Point mutations in a minibinder against a DUF2288 domain-containing protein

The target was a DUF2288 domain-containing protein from Gammaproteobacteria, with the sequence: MSDEPVELNAAELRQKLNLETGQLPWSELQRHFARGVVVVADSQLDLIEVAAAFAEDDKTRIEQWIQHKQLARANDEHALNWSEQQPDFWSVVVAPWVIVQEITRH

The starting design was a minibinder of 82 residues: QSLAERLFYLANKYRGSFLLGGYLLYLFHFVKEAEEGLTEEEVEASEKVLKKLKDKFGDDEEVMDAAEEMKEFIEAYKAANN

This is the structural model for those sequences.
Amino acid sequence: MSDEPVELNAAELRQKLNLETGQLPWSELQRHFARGVVVVADSQLDLIEVAAAFAEDDKTRIEQWIQHKQLARANDEHALNWSEQQPDFWSVVVAPWVIVQEITRH
Amino acid sequence: QSLAERLFYLANKYRGSFLLGGYLLYLFHFVKEAEEGLTEEEVEASEKVLKKLKDKFGDDEEVMDAAEEMKEFIEAYKAANN
Repeated sequence: MSDEPVELNAAELRQKLNLETGQLPWSELQRHFARGVVVVADSQLDLIEVAAAFAEDDKTRIEQWIQHKQLARANDEHALNWSEQQPDFWSVVVAPWVIVQEITRH
Repeated sequence: QSLAERLFYLANKYRGSFLLGGYLLYLFHFVKEAEEGLTEEEVEASEKVLKKLKDKFGDDEEVMDAAEEMKEFIEAYKAANN
């Protein structure tokens, strides 16, 4: 009949993901890259909303971000650039995915 | 065709689907790495991936066939390493 506390679960999920967000250097990210599970989120996206979409398997939202080139699986070009630039990343893990967003400073 | 070969084939077939291709590729690596030993965390992650695969892509017969074989693989791994 009614959806159970989905809205409470959704809010709790985002709170959990926010608490679990951390910073990673490229050196720690490399092993996850080797397994093909690193996902790069554009700076315009809210990292927590991206992570929540993965946790909820919201393939429609994820495919929309892919189509708009706002989300991508990390590739060799990313890895080469990161090896040279040594950026820091905000990261959130939603197994098996490691979702990252470069920390940029002007 | 081995489970690993089937998973790799399907991962390539579905490479245009971010989630489906990614889950299949992850399971491929899980199967390949199992020969060297997997942590409890890795086994738990593979079970979550398998559940997501079945729940979200279960209408694809090839995917479901691979998922059932993958379920048996995980069960056998856990039994052998218990």

All structures and outcomes described here were predicted by a model rather than measured, and real binding may differ.

The first mutant carried G21P, in the second helix of the binder, and was a poorer predicted binder than the starting design. Neither sequence could be placed on the target with confidence, so no particular contact could account for the loss. Proline lacks the amide hydrogen needed for helical hydrogen bonding, and it may have distorted the helix. The starting design remained the running best.

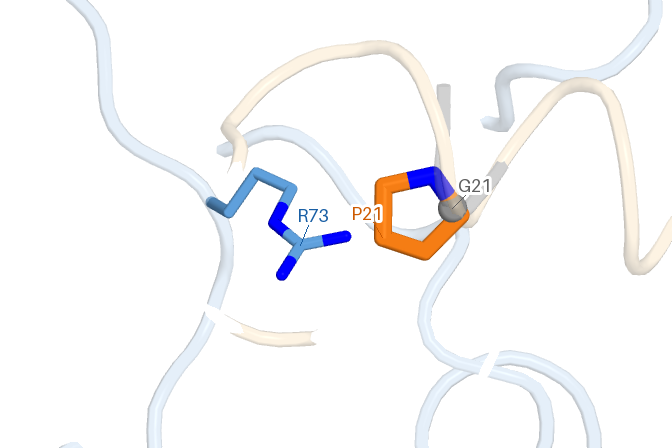
G21P near target R73, with the earlier binder laid onto the mutant's pose, the old side chain in gray, the new one in orange and the target's residues in blue. Only one of the repeated predictions is pictured each time, with dashes for its possible hydrogen bonds; a bond that most other predictions lack is treated as absent in the text.

F18L, in the same helix, came out behind in the prediction. The position of the binder was again uncertain both before and after the mutation. Leucine is hydrophobic like phenylalanine, but it is smaller and has no flat ring, which suggested that hydrophobicity alone was not enough at this position. F18 was kept.

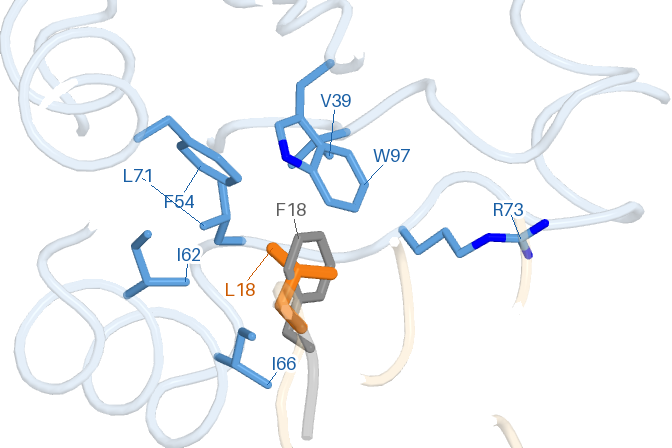
F18L, shown with target V39, F54, I62, I66, L71, R73 and W97.

F57Y, in a loop of the binder, gave a predicted gain. Whereas the starting design had no reliable placement, this mutant had a defined one, in which Y57 lay against target K59. Tyrosine retains a ring that can rest on the aliphatic part of a lysine, and its hydroxyl may suit the polar surroundings of a charged residue, although no hydrogen bond from it was identified. The F57Y mutant became the running best.

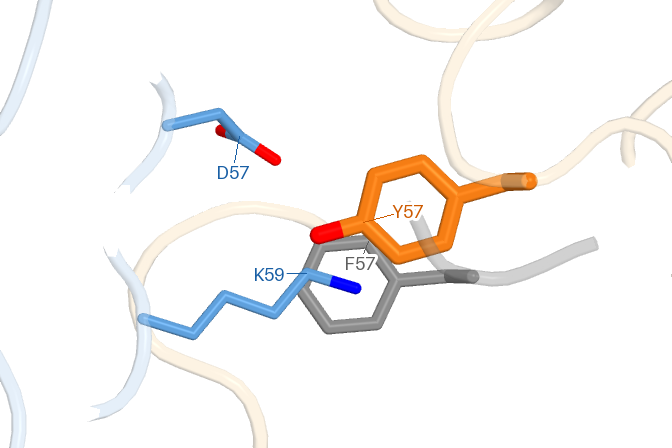
F57Y in the binder, beside D57 and K59 of the target.

Y26F, made in the second helix of this new running best, left the prediction essentially unchanged. Both the tyrosine and the phenylalanine rested against target V37 and P96. The ring therefore seemed to supply the contact with these nonpolar loop residues, with little help from the hydroxyl. The mutation offered no clear advantage, and the running best stayed as it was.

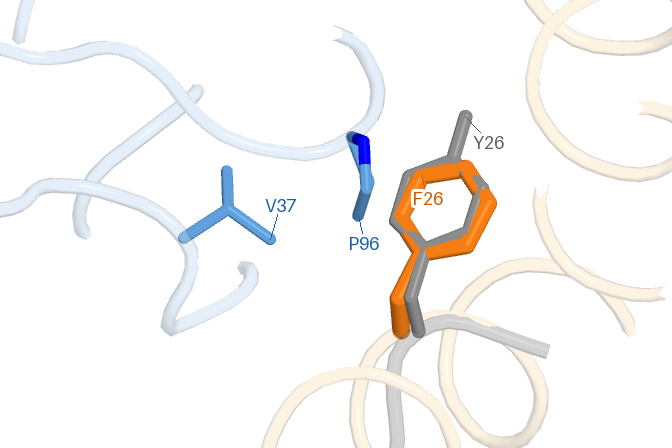
Y26F, with V37 and P96 of the target.

F18P was predicted to be severely damaging. In the running best, binder F18 sat among target V39, F54, I66, R73 and W97, a largely hydrophobic pocket assembled from helices and strands. With proline in its place, the model could no longer dock the binder confidently. Proline both removes the ring and strains a helical backbone, and these effects could not be separated here. Taken with F18L, however, the result suggested that the pocket favored a large aromatic side chain.

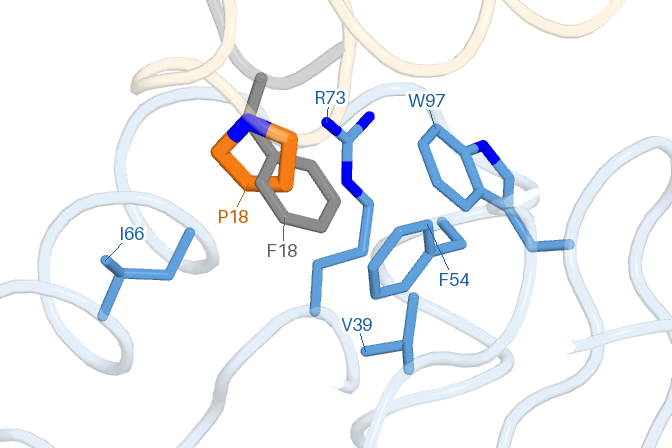
F18P, surrounded by target V39, F54, I66, R73 and W97.

K52E, a charge reversal in the third helix of the binder, produced a large predicted loss. The lysine had donated a hydrogen bond to the backbone of target A55, whereas the mutant had no dependable binding mode. A glutamate carboxylate cannot donate that bond. It would also bring negative charge close to target E56 and D57, so repulsion plausibly added to the cost. K52 was retained.

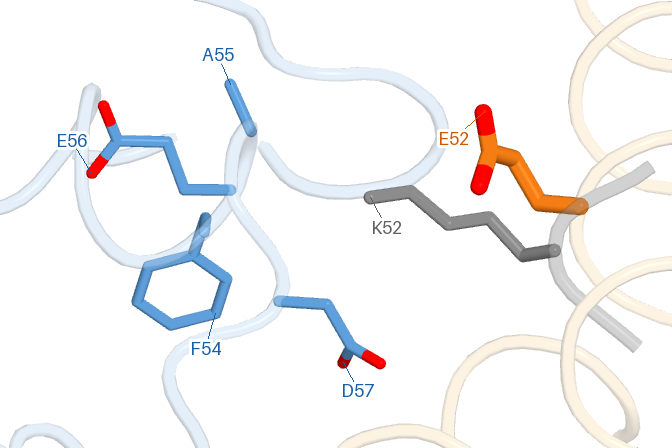
K52E next to the target segment comprising F54, A55, E56 and D57.

With A45L, also in the third helix, the design was a poorer predicted binder. The alanine had only grazed target A95, while the leucine packed against both A95 and P96, and binder F18 gained a contact with target I62. At the same time, the hydrogen bond from binder K52 to the backbone of target A55 disappeared. The bulkier side chain may have shifted the helix, gaining local packing at the expense of a more valuable polar interaction. The mutation was not carried forward.

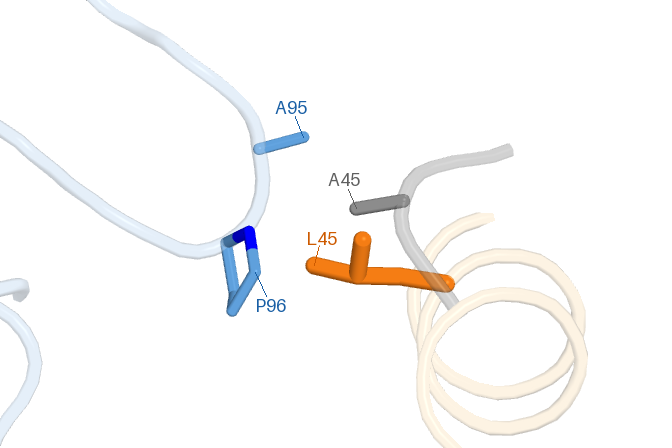
A45L opposite target A95 and P96.

L25M, in the second helix, was predicted to be tolerated, with neither gain nor loss. The leucine had made only glancing contact with target R35, and the methionine made no consistent contact with the target. Position 25 appeared to lie at the margin of the interface, where exchanging one medium-sized hydrophobic residue for another mattered little. The running best kept L25.

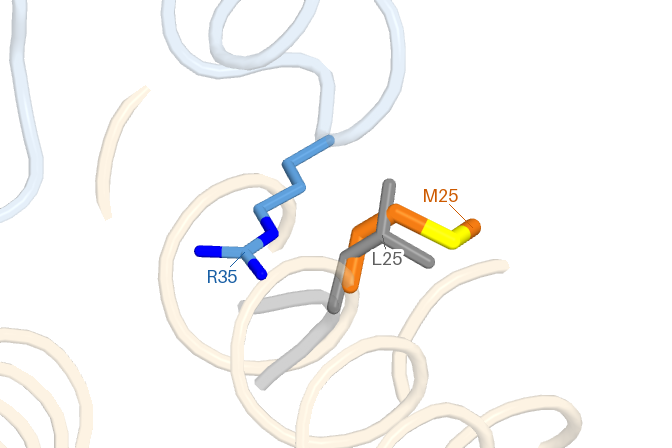
L25M in the vicinity of target R35.

E42T, in the third helix, came out about level with the running best. The glutamate had formed salt bridges with target R31 and R35, whereas the short, neutral threonine scarcely reached R35. The contacts alone did not explain why giving up these bridges cost so little. One possibility is that they were worth little on balance, as is often true of exposed ion pairs, which compete with water and immobilize flexible side chains. Threonine was not adopted.

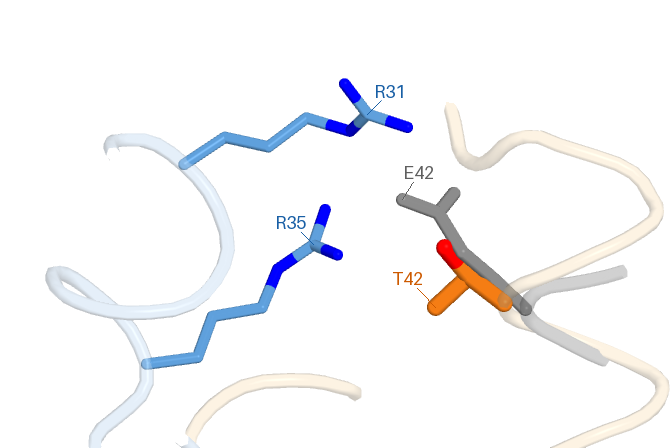
E42T, with the target arginines R31 and R35.

E42D, at the same position, came out ahead in the prediction. Aspartate preserved the salt bridge with target R35 but did not form the one with R31 in this model, so added contacts at this residue were not the explanation. Being shorter than glutamate by a methylene group, it may have presented its charge with less loss of side-chain freedom. That reading would also fit glutamate having done no better than threonine. The running best was now E42D/F57Y.

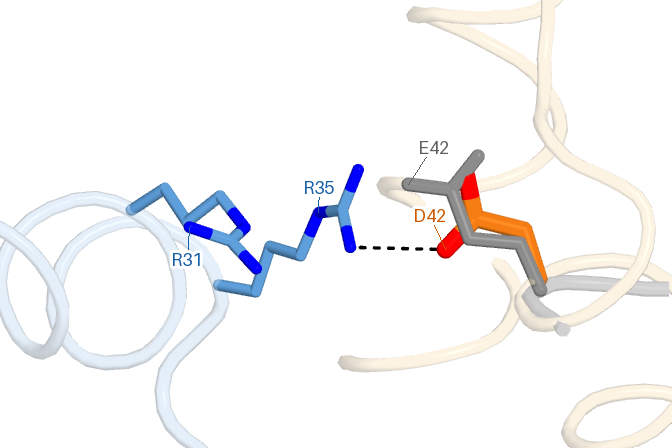
E42D, shown with target R31 and R35.

On this background, F18E made a far poorer predicted binder. The phenylalanine had filled the pocket lined by target V39, F54, I66, R73 and W97, and its backbone had formed a hydrogen bond to R73. Glutamate kept only a marginal contact with R73, and binder Y57 also lost its packing against target K59. The nearby arginine evidently did not compensate for placing a carboxylate at a mostly nonpolar site. Aliphatic, cyclic and acidic replacements had now each fallen short of the aromatic ring.

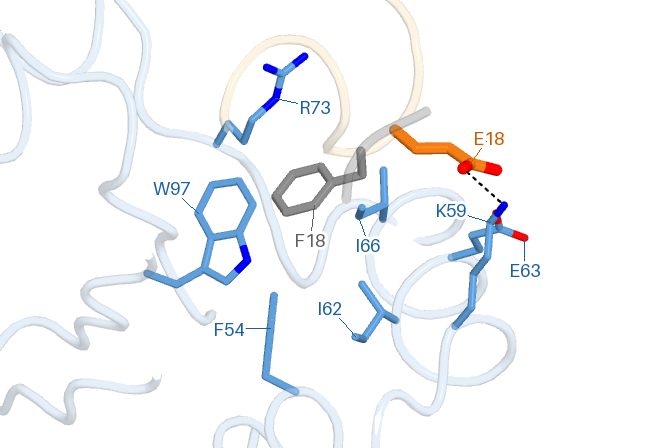
F18E, with target F54, K59, I62, E63, I66, R73 and W97.

K52N was predicted to be strongly damaging. In the running best, binder K52 hydrogen-bonded to the backbone of target A55, lay along target D57 and formed a salt bridge with it. Asparagine merely brushed D57. Although its amide can donate hydrogen bonds, it was probably too short to reach the same backbone, and it had no charge to offer the aspartate. A large loss at this position thus did not require the charge reversal of K52E.

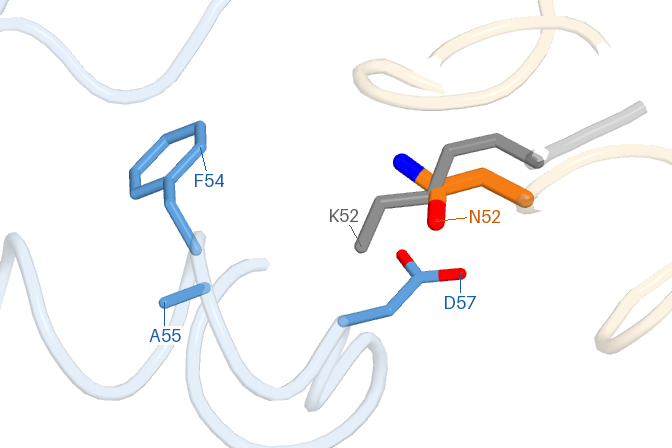
K52N alongside target F54, A55 and D57.

H29W, in the second helix, made no appreciable difference to the prediction. Histidine and tryptophan each lay against target R35. Flat rings commonly pack on arginine side chains, and the smaller ring apparently provided as much useful surface as the larger one. There was room for extra bulk here but no evident reward for it, and H29 stayed.

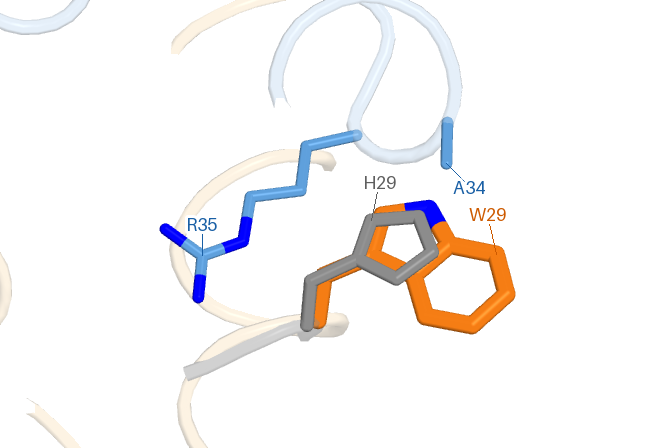
H29W, with A34 and R35 of the target.

A predicted loss followed from V49L, in the third helix. Both valine and leucine contacted target P96, but the mutant lacked the hydrogen bond between binder K52 and the backbone of target A55. This repeated the pattern of A45L, one helical turn away. In both cases a larger residue facing the target loop around P96 was accompanied by loss of the same bond, suggesting that this face of the helix had to sit close to the target for K52 to reach its partner. V49 was kept.

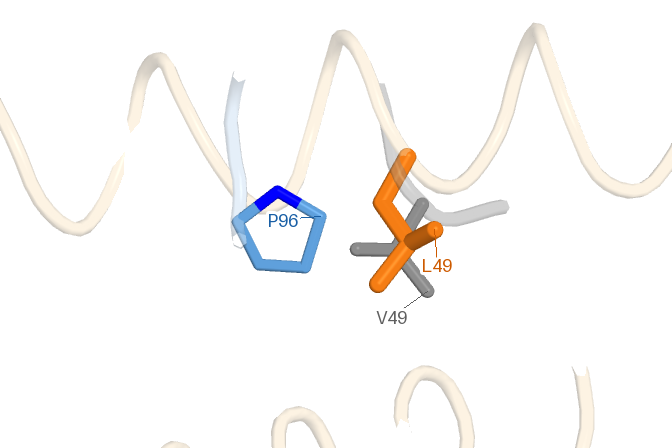
V49L facing target P96.

Y26F was then made again, this time on E42D/F57Y, and was predicted to be advantageous. As before, either ring packed against target V37 and P96. Removing the hydroxyl may have suited this nonpolar patch, but the contacts did not show why the same mutation had earlier been neutral. The two backgrounds differed only by E42D, which might have subtly altered the seating of the binder, although variation between predictions could also have contributed. Y26F/E42D/F57Y became the running best.

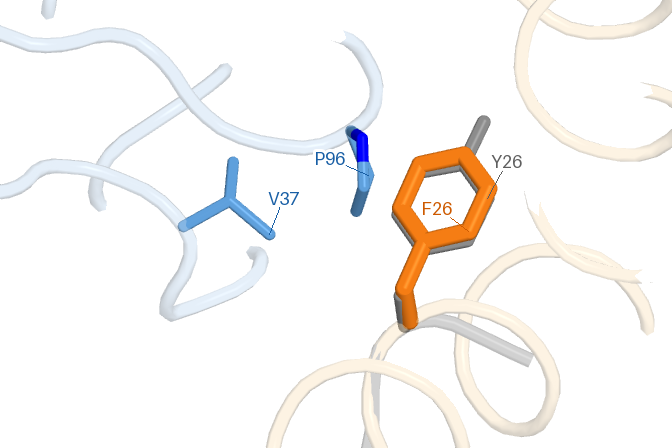
Y26F on the E42D/F57Y background, with target V37 and P96.

K52I came out behind this running best in the prediction. The lysine had bonded to the backbone of target A55 and packed against target D57, whereas isoleucine, whose side chain cannot form hydrogen bonds, made only slight contact with D57. Binder L19 also lost its contact with that aspartate. A new hydrogen bond from binder K48 to the backbone of target A95 may have softened the loss, but did not cancel it. Like glutamate and asparagine, isoleucine lacked the combination of reach, positive charge and hydrogen-bond donation that lysine seemed to provide.

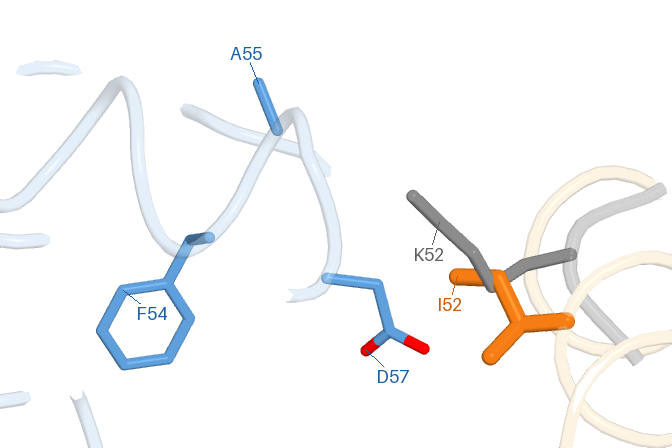
K52I, shown with F54, A55 and D57 of the target.

The best design overall was Y26F/E42D/F57Y, a far better predicted binder than the starting design, with a confidently modelled interface. Its sequence was: QSLAERLFYLANKYRGSFLLGGYLLFLFHFVKEAEEGLTEEDVEASEKVLKKLKDKYGDDEEVMDAAEEMKEFIEAYKAANN

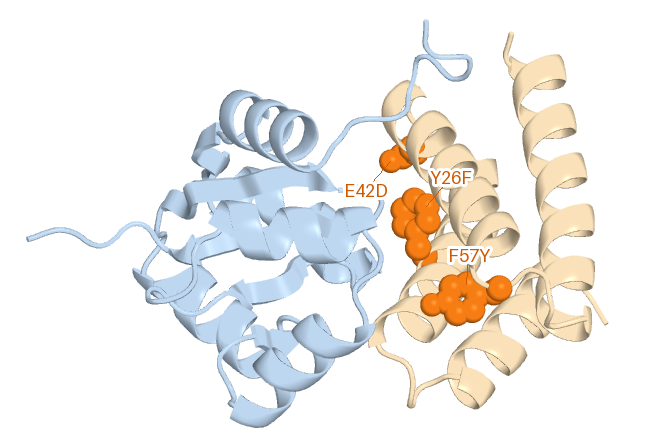
The whole final complex, with the target in pale blue, the binder in pale orange and the mutated side chains F26, D42 and Y57 as orange spheres.

Taken together, the predictions favored a binder whose second helix covered the hydrophobic surface of the target. Binder F18 occupied the pocket formed by target V39, F54, I66, R73 and W97, and phenylalanine was preferred to every replacement tried. Binder F26 supplied a nonpolar ring for target V37 and P96. Binder L19 packed against target F54, D57, K59, I62 and W97, while binder Y23 rested on target P96 and W97 and hydrogen-bonded to D57, though neither position was varied. From the third helix, the predictions favored a lysine at 52 to reach the backbone of target A55 beside D57, together with compact residues at 45 and 49. In the following loop, tyrosine at 57 was preferred to phenylalanine next to target K59.

Facing target R31 and R35, aspartate was the best residue tried at binder position 42, and in the final model it paired with both arginines. Binder E41 and E33 added untested salt bridges to R31 and R35, respectively, while binder positions 25 and 29 tolerated the substitutions made. The changes to avoid, according to the predictions, were proline in the second helix, loss of the aromatic ring at 18, the added bulk of leucine at 45 or 49, and an acidic, short polar or hydrophobic residue in place of K52.